# Nanobody mutants against the HyCI endopeptidase

The target was hydrogenase 3 maturation endopeptidase HyCI, from unclassified Candidatus Omnitrophota.

Target sequence: MKKNIKDKISRIVKKGGVVFMGVGNPLRSDDYAGLYVISKLKGDIFIDAGQMPENYTGRIAKIKPRKVLIVDAVDFKAAPGEIGIFDASQAGEFNFSTHGMSLGLFSSQLKQYGVESVLLVGIQPQSLEIKENTLSAVVKKTADELIEILKGGV

Starting nanobody (numbered sequentially along the chain): QVKLQESGGGLVQPGESLTLSCAVSVRASDIEGSGWYRQAPGKQREMVASIRSSGIKNYLDSVKGRFTVSRDNTKNTVKLQMNSLKPEDTAIYYCNALVDENGVLRFYWGQGTQVTVSS

Co-folded model of the target and the binder:
Amino acid sequence: MKKNIKDKISRIVKKGGVVFMGVGNPLRSDDYAGLYVISKLKGDIFIDAGQMPENYTGRIAKIKPRKVLIVDAVDFKAAPGEIGIFDASQAGEFNFSTHGMSLGLFSSQLKQYGVESVLLVGIQPQSLEIKENTLSAVVKKTADELIEILKGGV
Amino acid sequence: QVKLQESGGGLVQPGESLTLSCAVSVRASDIEGSGWYRQAPGKQREMVASIRSSGIKNYLDSVKGRFTVSRDNTKNTVKLQMNSLKPEDTAIYYCNALVDENGVLRFYWGQGTQVTVSS
Repeated sequence: MKKNIKDKISRIVKKGGVVFMGVGNPLRSDDYAGLYVISKLKGDIFIDAGQMPENYTGRIAKIKPRKVLIVDAVDFKAAPGEIGIFDASQAGEFNFSTHGMSLGLFSSQLKQYGVESVLLVGIQPQSLEIKENTLSAVVKKTADELIEILKGGV
Repeated sequence: QVKLQESGGGLVQPGESLTLSCAVSVRASDIEGSGWYRQAPGKQREMVASIRSSGIKNYLDSVKGRFTVSRDNTKNTVKLQMNSLKPEDTAIYYCNALVDENGVLRFYWGQGTQVTVSS
């Protein structure tokens, strides 16, 4: 993971007021990445949204976070396992975003509830073949590094 | 303000070539990636070619070997050389840039340029 990305996520976590949301499909290899990350974290601020993040708008509105960070597989034409931070309002602008259109609309709804910003933490997939609960080695390595940052090992 | 401007589209015959150019208004050091997308009538926008700041290039399978993406950091331009054009390459071609704004990546798009390959 690039040092500037690691440092930015660590600063966001340290400042607090953040809800983390995992989005993905556990039946499609690396599209499981966001759900895998959230599955390793405990607390009311960690939401396993599956493929339906819009179902959790009410829960987020009650928490009233400053930021929401969505973890998802994103094809931004990087090397497999590379990670980037994106403005979630643009999620529908990726031709190969697994949940991009719904995430863009969801971001707009959250901002109407007073969420300051909605960010997409995207991991470049290696494979999206039909395989249950399986991550490629390179994606799993990045996911495990992200888990350690989110556990507050920073 | 980030601005992208495409040029070089037009009408050509099958087998001919075109070069698209895109001027980008931000510093090269802030550009993480650039590329070309296309949208044919009734179809979704699809990536045609991309080039990362690292120099890594990606191509849509159907254009591989015919199209070449390149970038001139001195002039802040991205080019798409399109050889052996086919009627199925007919589309509006959009330049894009992925810009790093204080650790957050944002996409910016040009207005598009029409490429028409007659049948």

All structures and effects on binding described here were predicted computationally rather than measured.

## CDR2 and CDR3 contacts

For S50Y with G103S, the model expected binding to hold. In CDR2, Tyr50 packed against target Lys77, which serine had only grazed. In CDR3, Ser103 hydrogen-bonded to target Asn4 and leaned on Lys8, where glycine had made little contact. The added contacts brought no clear benefit, and the starting design remained the parent sequence.

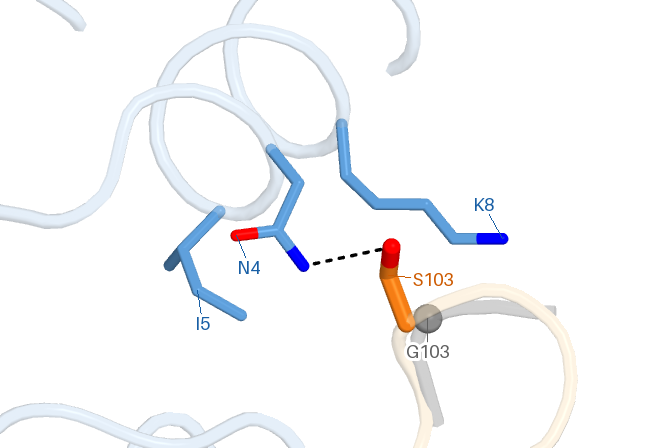
G103S beside target Asn4, Ile5 and Lys8, with the old side chain gray, the new one orange and target residues blue. Here and below, any dashes link polar atoms that lie close in one sampled model; the text goes by what most predictions agree on, which may be fewer bonds.

Introducing R52K and G103R gave a decline in predicted binding. Arg52 in CDR2 had packed on target Ala78 and formed a salt bridge with Glu82; lysine kept the charge but only hydrogen-bonded to the Phe76 backbone. Arg103 packed against target Asn4 and Lys8, possibly an uncomfortable meeting of like charges. Neither mutation was kept.

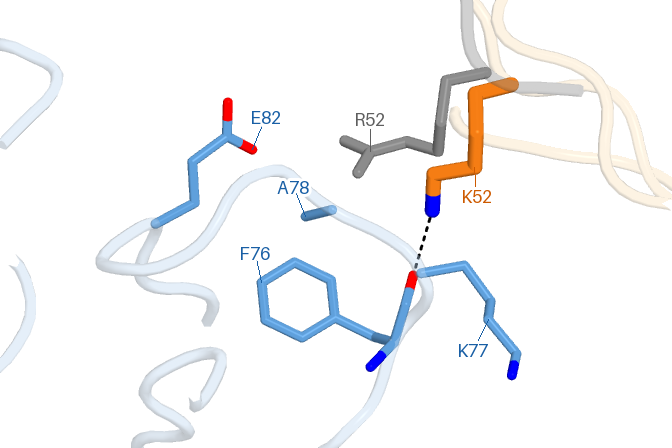
R52K with target Phe76, Lys77, Ala78 and Glu82.

What V104P and F107H did was sharply reduce predicted binding, leaving no reliable pose. In the parent's CDR3, Val104 had rested on target Ile85, Phe86, Asp87 and Leu119, and Phe107 on Phe86 and Phe94. Proline may have distorted the backbone beside the target's strand, and histidine is more polar than phenylalanine, but their effects could not be separated.

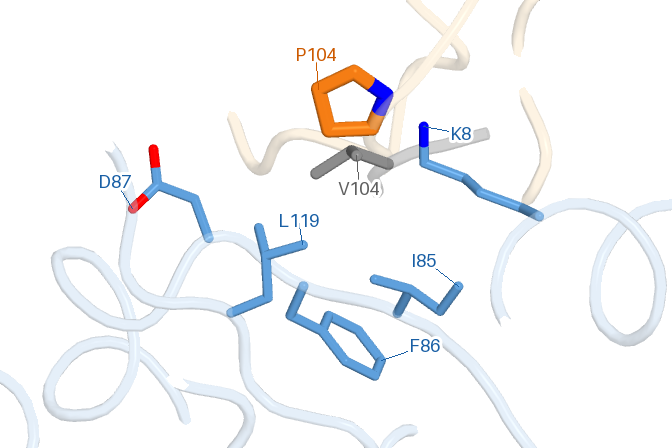
V104P laid onto the parent's pose, with target Lys8, Ile85, Phe86, Asp87 and Leu119.

For S54T, N58Y, R106Y and F107P, binding was expected to stay about level. Position 54 made no lasting contact either way, while Tyr58 in CDR2 settled against target Lys77. Tyr106 gave up arginine's salt bridge to target Asp87, and Pro107 packed on target Gln90 and Phe94 without the former backbone hydrogen bond. Gains and losses may have cancelled, and the parent was unchanged.

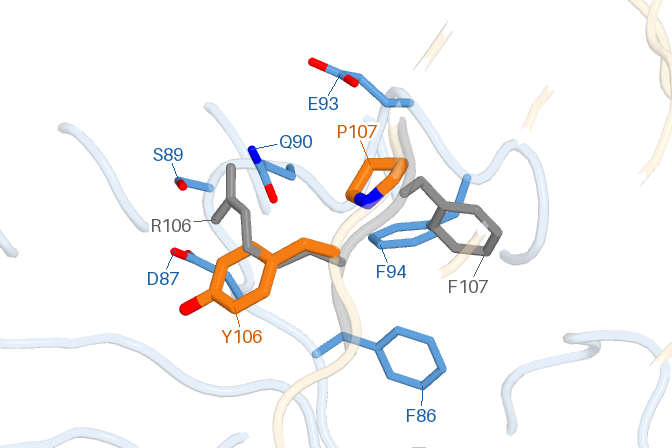
F107P and R106Y with target Phe86, Asp87, Gln90, Glu93 and Phe94.

## Around target Lys77 and the N-terminal helix

Introducing G33L and G103V gave an improvement in predicted binding. Leu33 in CDR1 reached target Lys77, and Val103 packed on Asn4, Ile5 and Lys8 of the target's N-terminal helix, where the glycines had offered little or nothing. Lysine's hydrocarbon stem is a plausible partner for such aliphatic side chains. Binder Leu105 also gained a backbone hydrogen bond to target Asp87, although binder Asn102 lost its bond to target Lys8. This double mutant became the parent sequence.

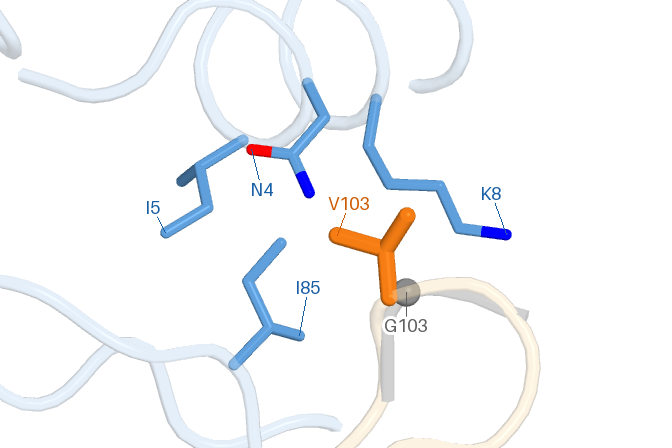
G103V with target Asn4, Ile5, Lys8 and Ile85.

What L33I, R52N, L98M and R106W did was weaken modelled binding. Ile33 still met target Lys77, and Met98 in CDR3 added target Phe76 to leucine's contact with Phe86. However, Asn52 barely reached the target, losing the Glu82 salt bridge, and Trp106 covered target Asp87 without pairing with its charge. Removing both arginines probably outweighed the extra packing.

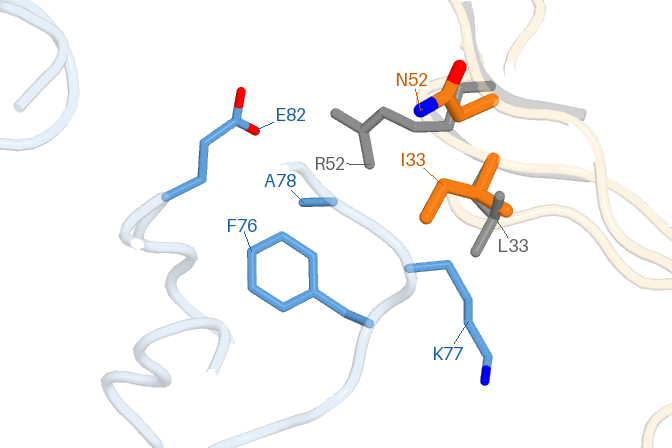
R52N and L33I with target Phe76, Lys77, Ala78 and Glu82.

For R52F, N58Y, V103G and V104I, the model expected binding to fall steeply. Phe52 retained only the contact with target Ala78, and Gly103 surrendered the packing on the helix. Tyr58 reached target Lys77 as binder Leu33 lost it, while Ile104 exchanged target Phe86 for Lys8. The losses at positions 52 and 103 seemed the likeliest causes.

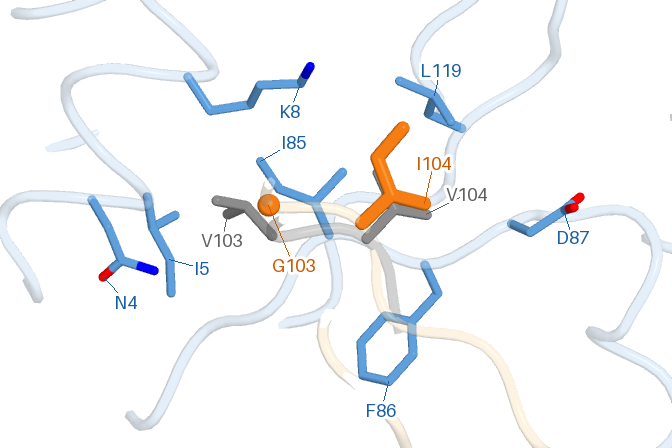
V104I and V103G with target Asn4, Ile5, Lys8, Ile85, Phe86, Asp87 and Leu119.

## The target's aromatic patch and neighbouring loop

Introducing R52K, L98N, L105W and F107P lowered predicted binding. Trp105 spread across target Phe76, Phe86, Phe94 and Phe96 while keeping its backbone bonds to Ile85 and Asp87. Meanwhile, Lys52 lost the salt bridge to target Glu82, polar Asn98 moved from target Phe86 to Phe94, and Pro107 lost the backbone bond to target Gln90. Broader aromatic contact was not enough in this combination.

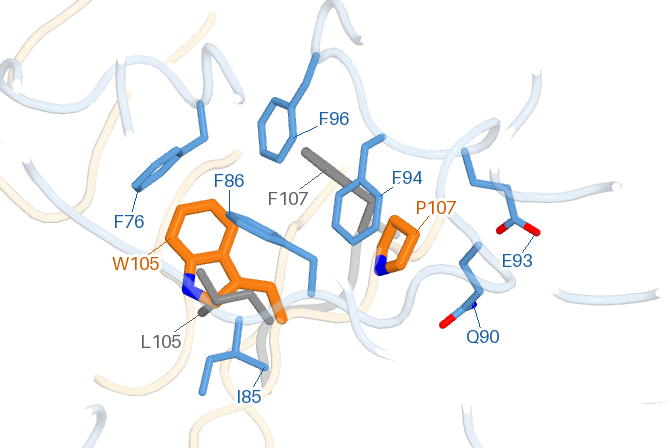
L105W and F107P with target Phe76, Ile85, Phe86, Gln90, Glu93, Phe94 and Phe96.

What N58Y, V103G, V104I and F107P did was reduce predicted binding. Tyr58 again packed on target Lys77, and Ile104 on target Lys8, Ile85 and Phe86. Gly103 hardly touched the helix, however, and the backbone bonds from binder positions 105 and 107 to target Asp87 and Gln90 disappeared. Both mutants that restored Gly103 had declined, consistent with a useful role for valine there.

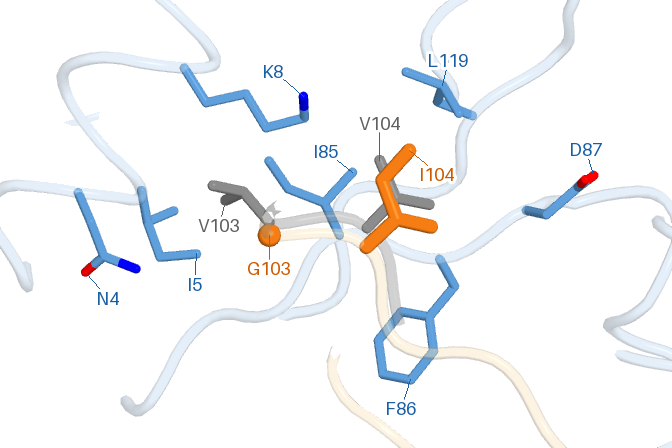
V104I and V103G with target Asn4, Ile5, Lys8, Ile85, Phe86, Asp87 and Leu119.

For L33F with N58V, binding was expected to fall. Phe33 packed on target Lys77 as leucine had, and Val58 lost asparagine's faint contact with that residue. Binder Trp109 even gained a hydrogen bond to target Glu93, so the contacts did not readily explain the decline.

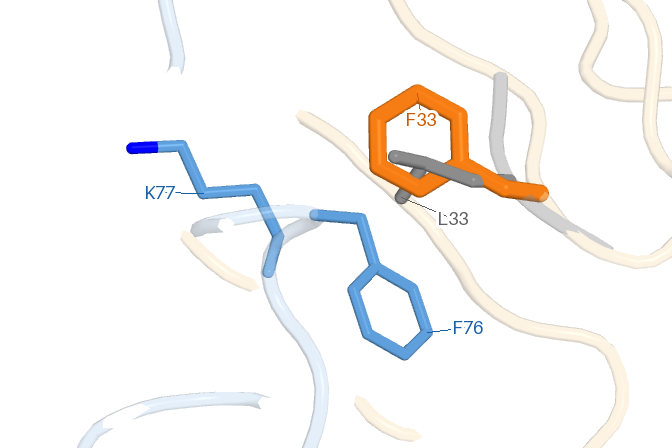
L33F with target Phe76 and Lys77.

Introducing S53D, I56A, N58Y and V104I raised predicted binding. CDR2 positions 53 and 56 had no lasting target contact before or after. Tyr58 packed on target Lys77, joined by binder framework residue Met47, and Ile104 traded target Phe86 for Lys8 while keeping Asp87 and Leu119. The gain came despite binder Arg52 losing its salt bridge to target Glu82. N58Y and V104I had earlier fared poorly alongside V103G, so their value may have depended on context. All four mutations entered the parent sequence.

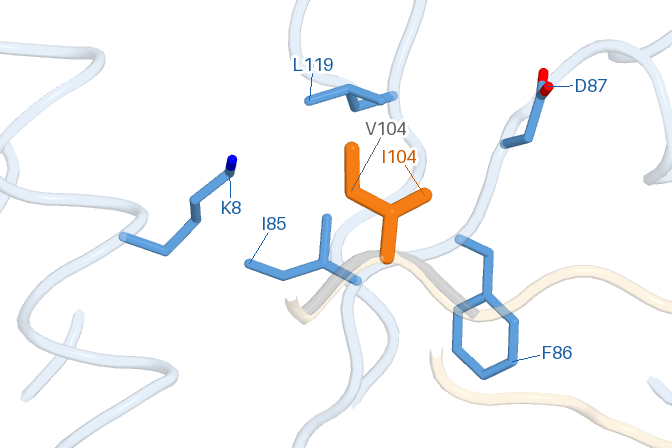
V104I with target Lys8, Ile85, Phe86, Asp87 and Leu119.

What R52T and R106K did was weaken predicted binding. Arg52 had been hydrogen-bonding to the target's Phe76 backbone and packing on Lys77 and Ala78, whereas the short threonine only brushed Lys77. Lys106 barely met target Asp87 and Gln90 and formed no salt bridge. Positive charge alone seemed insufficient there, perhaps because arginine's reach and flat guanidinium group mattered too.

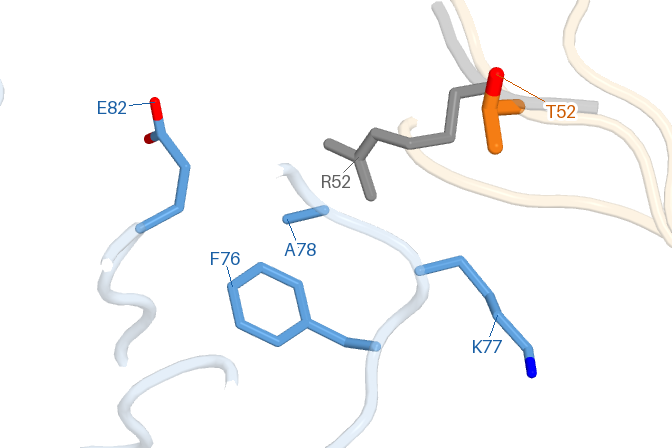
R52T with target Phe76, Lys77, Ala78 and Glu82.

## The target's strand and flanking residues

For L33K, R52K, L105F and F107Y, the model expected a large drop in binding. Leu33 had packed on target Lys77 and Phe96, but Lys33 made no stable contact, possibly repelled by Lys77. Lys52 managed only a bond to the target's Lys77 backbone, and binder Tyr58 lost its packing there. Phe105 and Tyr107 largely preserved their predecessors' contacts, which pointed to the Lys77 loop as the likelier trouble spot.

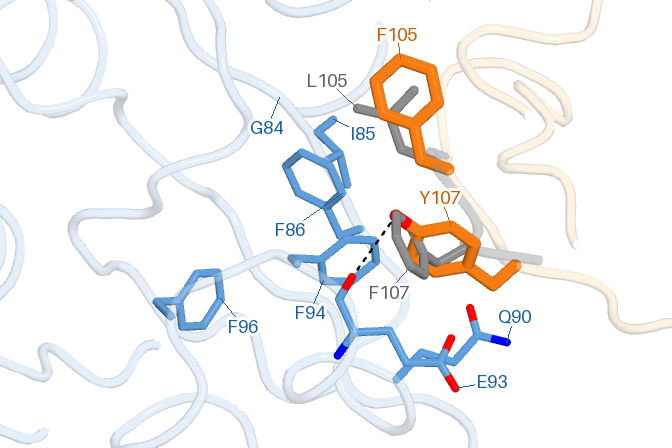
L105F and F107Y with target Gly84, Ile85, Phe86, Gln90, Glu93, Phe94 and Phe96.

Introducing L33V, Y58F, L105F and R106M gave a marked decline in predicted binding. Val33 and Phe58 both stopped packing on target Lys77. Phe105 added contacts with target Phe76 and Gly84 but lost the backbone bond to Asp87, and neutral Met106 could not form the salt bridge to that aspartate. Extra hydrophobic contact apparently did not repay these losses.

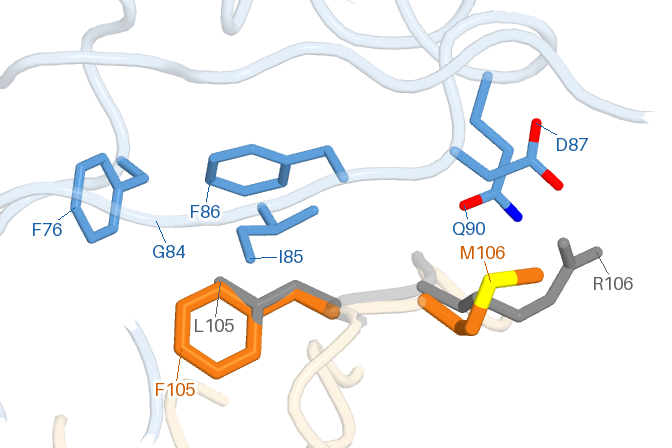
L105F and R106M with target Phe76, Gly84, Ile85, Phe86, Asp87 and Gln90.

What L33S, S50D, L98I and L105A did was greatly reduce modelled binding. Ser33, Asp50 and Ile98 all lacked lasting contacts, whereas Leu33 had packed on target Lys77 and Phe96, and Leu98 on target Phe76 and Phe86. Ala105 still touched target Phe86 but lost the backbone bond to Asp87. Replacing these leucines probably left the aromatic patch poorly covered.

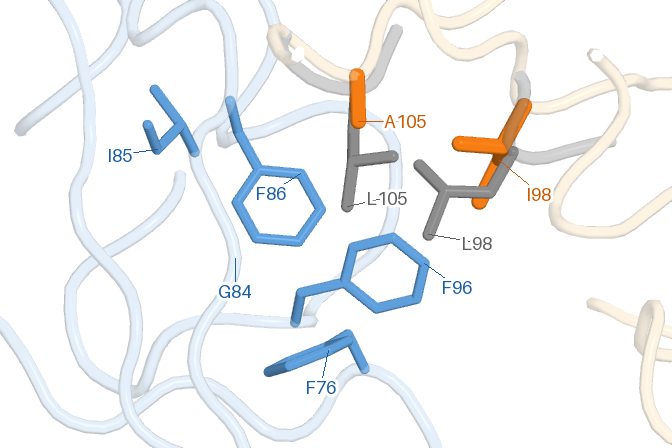
L105A and L98I with target Phe76, Gly84, Ile85, Phe86 and Phe96.

For Y58D with L98K, binding was expected to fall sharply, and the mutant could not be placed with confidence. Asp58 removed the ring that had lain against target Lys77, and Lys98 put a charge where leucine had met target Phe76 and Phe86. Burying that charge would plausibly be costly, though no dependable structure supported this explanation.

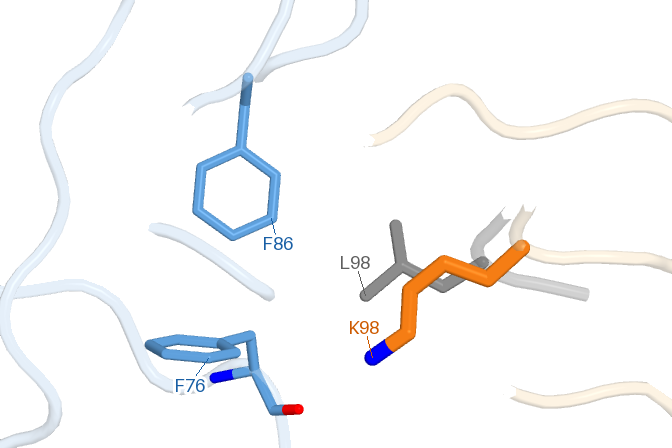
L98K with target Phe76 and Phe86.

Introducing L33I, R52V, I104V and F107L lowered predicted binding. Ile33 kept target Lys77 but lost Phe96, and Val52 barely reached that loop. Val104 packed on target Phe86 instead of Lys8, Asp87 and Leu119, while Leu107 kept the backbone bond to target Gln90 but lost Phe96. The more compact side chains seemed to cover the site less fully.

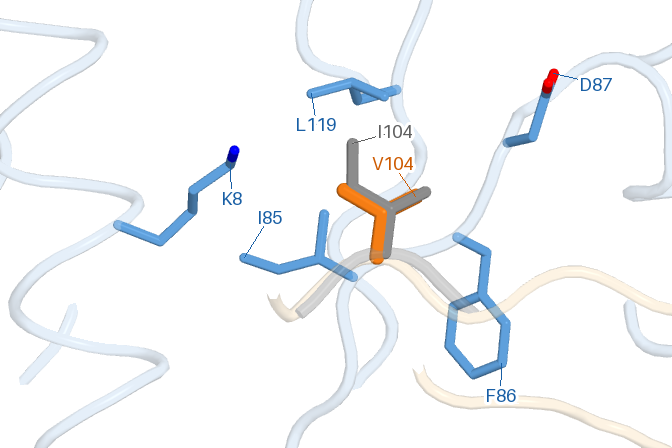
I104V with target Lys8, Ile85, Phe86, Asp87 and Leu119.

What Y58F, N102D, I104F and L105I did was cut predicted binding severely, with no trustworthy pose. Phe58 removed a hydroxyl near target Lys77, and Asp102 added a charge where asparagine had grazed target Lys8. Phe104 may have been too bulky between target Lys8 and Leu119, or β-branched Ile105 may have disturbed the pairing with the target's strand. Both ideas remained conjecture.

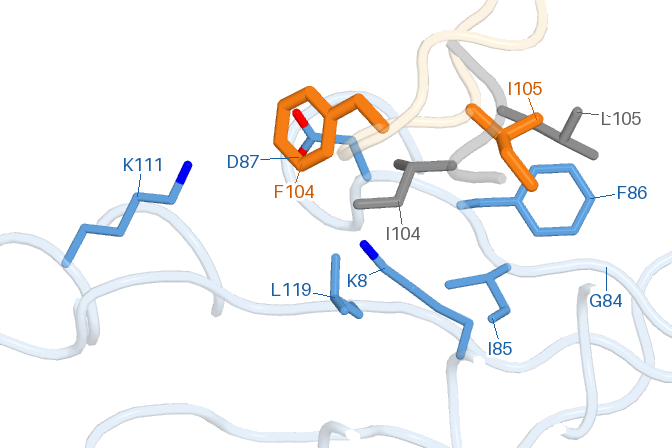
L105I and I104F laid onto the parent's pose, with target Lys8, Gly84, Ile85, Phe86, Asp87 and Leu119.

## The whole interface

The best design carried G33L, S53D, I56A, N58Y, G103V and V104I. It had a confidently modelled interface and was predicted to bind far better than the starting nanobody.

Final sequence: QVKLQESGGGLVQPGESLTLSCAVSVRASDIELSGWYRQAPGKQREMVASIRDSGAKYYLDSVKGRFTVSRDNTKNTVKLQMNSLKPEDTAIYYCNALVDENVILRFYWGQGTQVTVSS

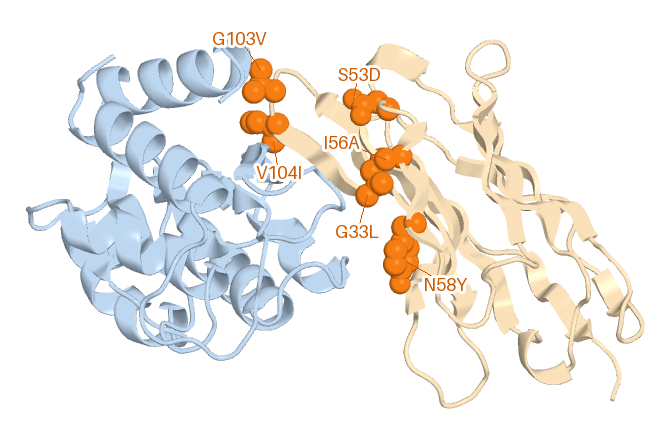
The final complex, with the target pale blue, the binder pale orange and side chains that differ from the start as orange spheres.

The predictions favored a CDR3 anchored by backbone hydrogen bonds, from Leu105 to target Ile85 and Asp87 and from Phe107 to target Gln90. Around it they favored medium aliphatic side chains, Val103 and Ile104, against the target's N-terminal helix and Leu119, and Arg106 paired with target Asp87. The target's phenylalanines at 76, 86, 94 and 96 suited hydrophobic partners: binder Leu33, Met47, Leu98, Leu105 and Phe107. Target Lys77 was best surrounded by binder Leu33, Met47, Tyr58 and the long Arg52.

The predictions disfavored replacing binder Arg52 or Leu33, returning to glycine at 103, putting proline or phenylalanine at 104, and placing polar or charged residues at 98. Because every mutation was tested alongside others, these preferences were inferred from combinations rather than established one position at a time.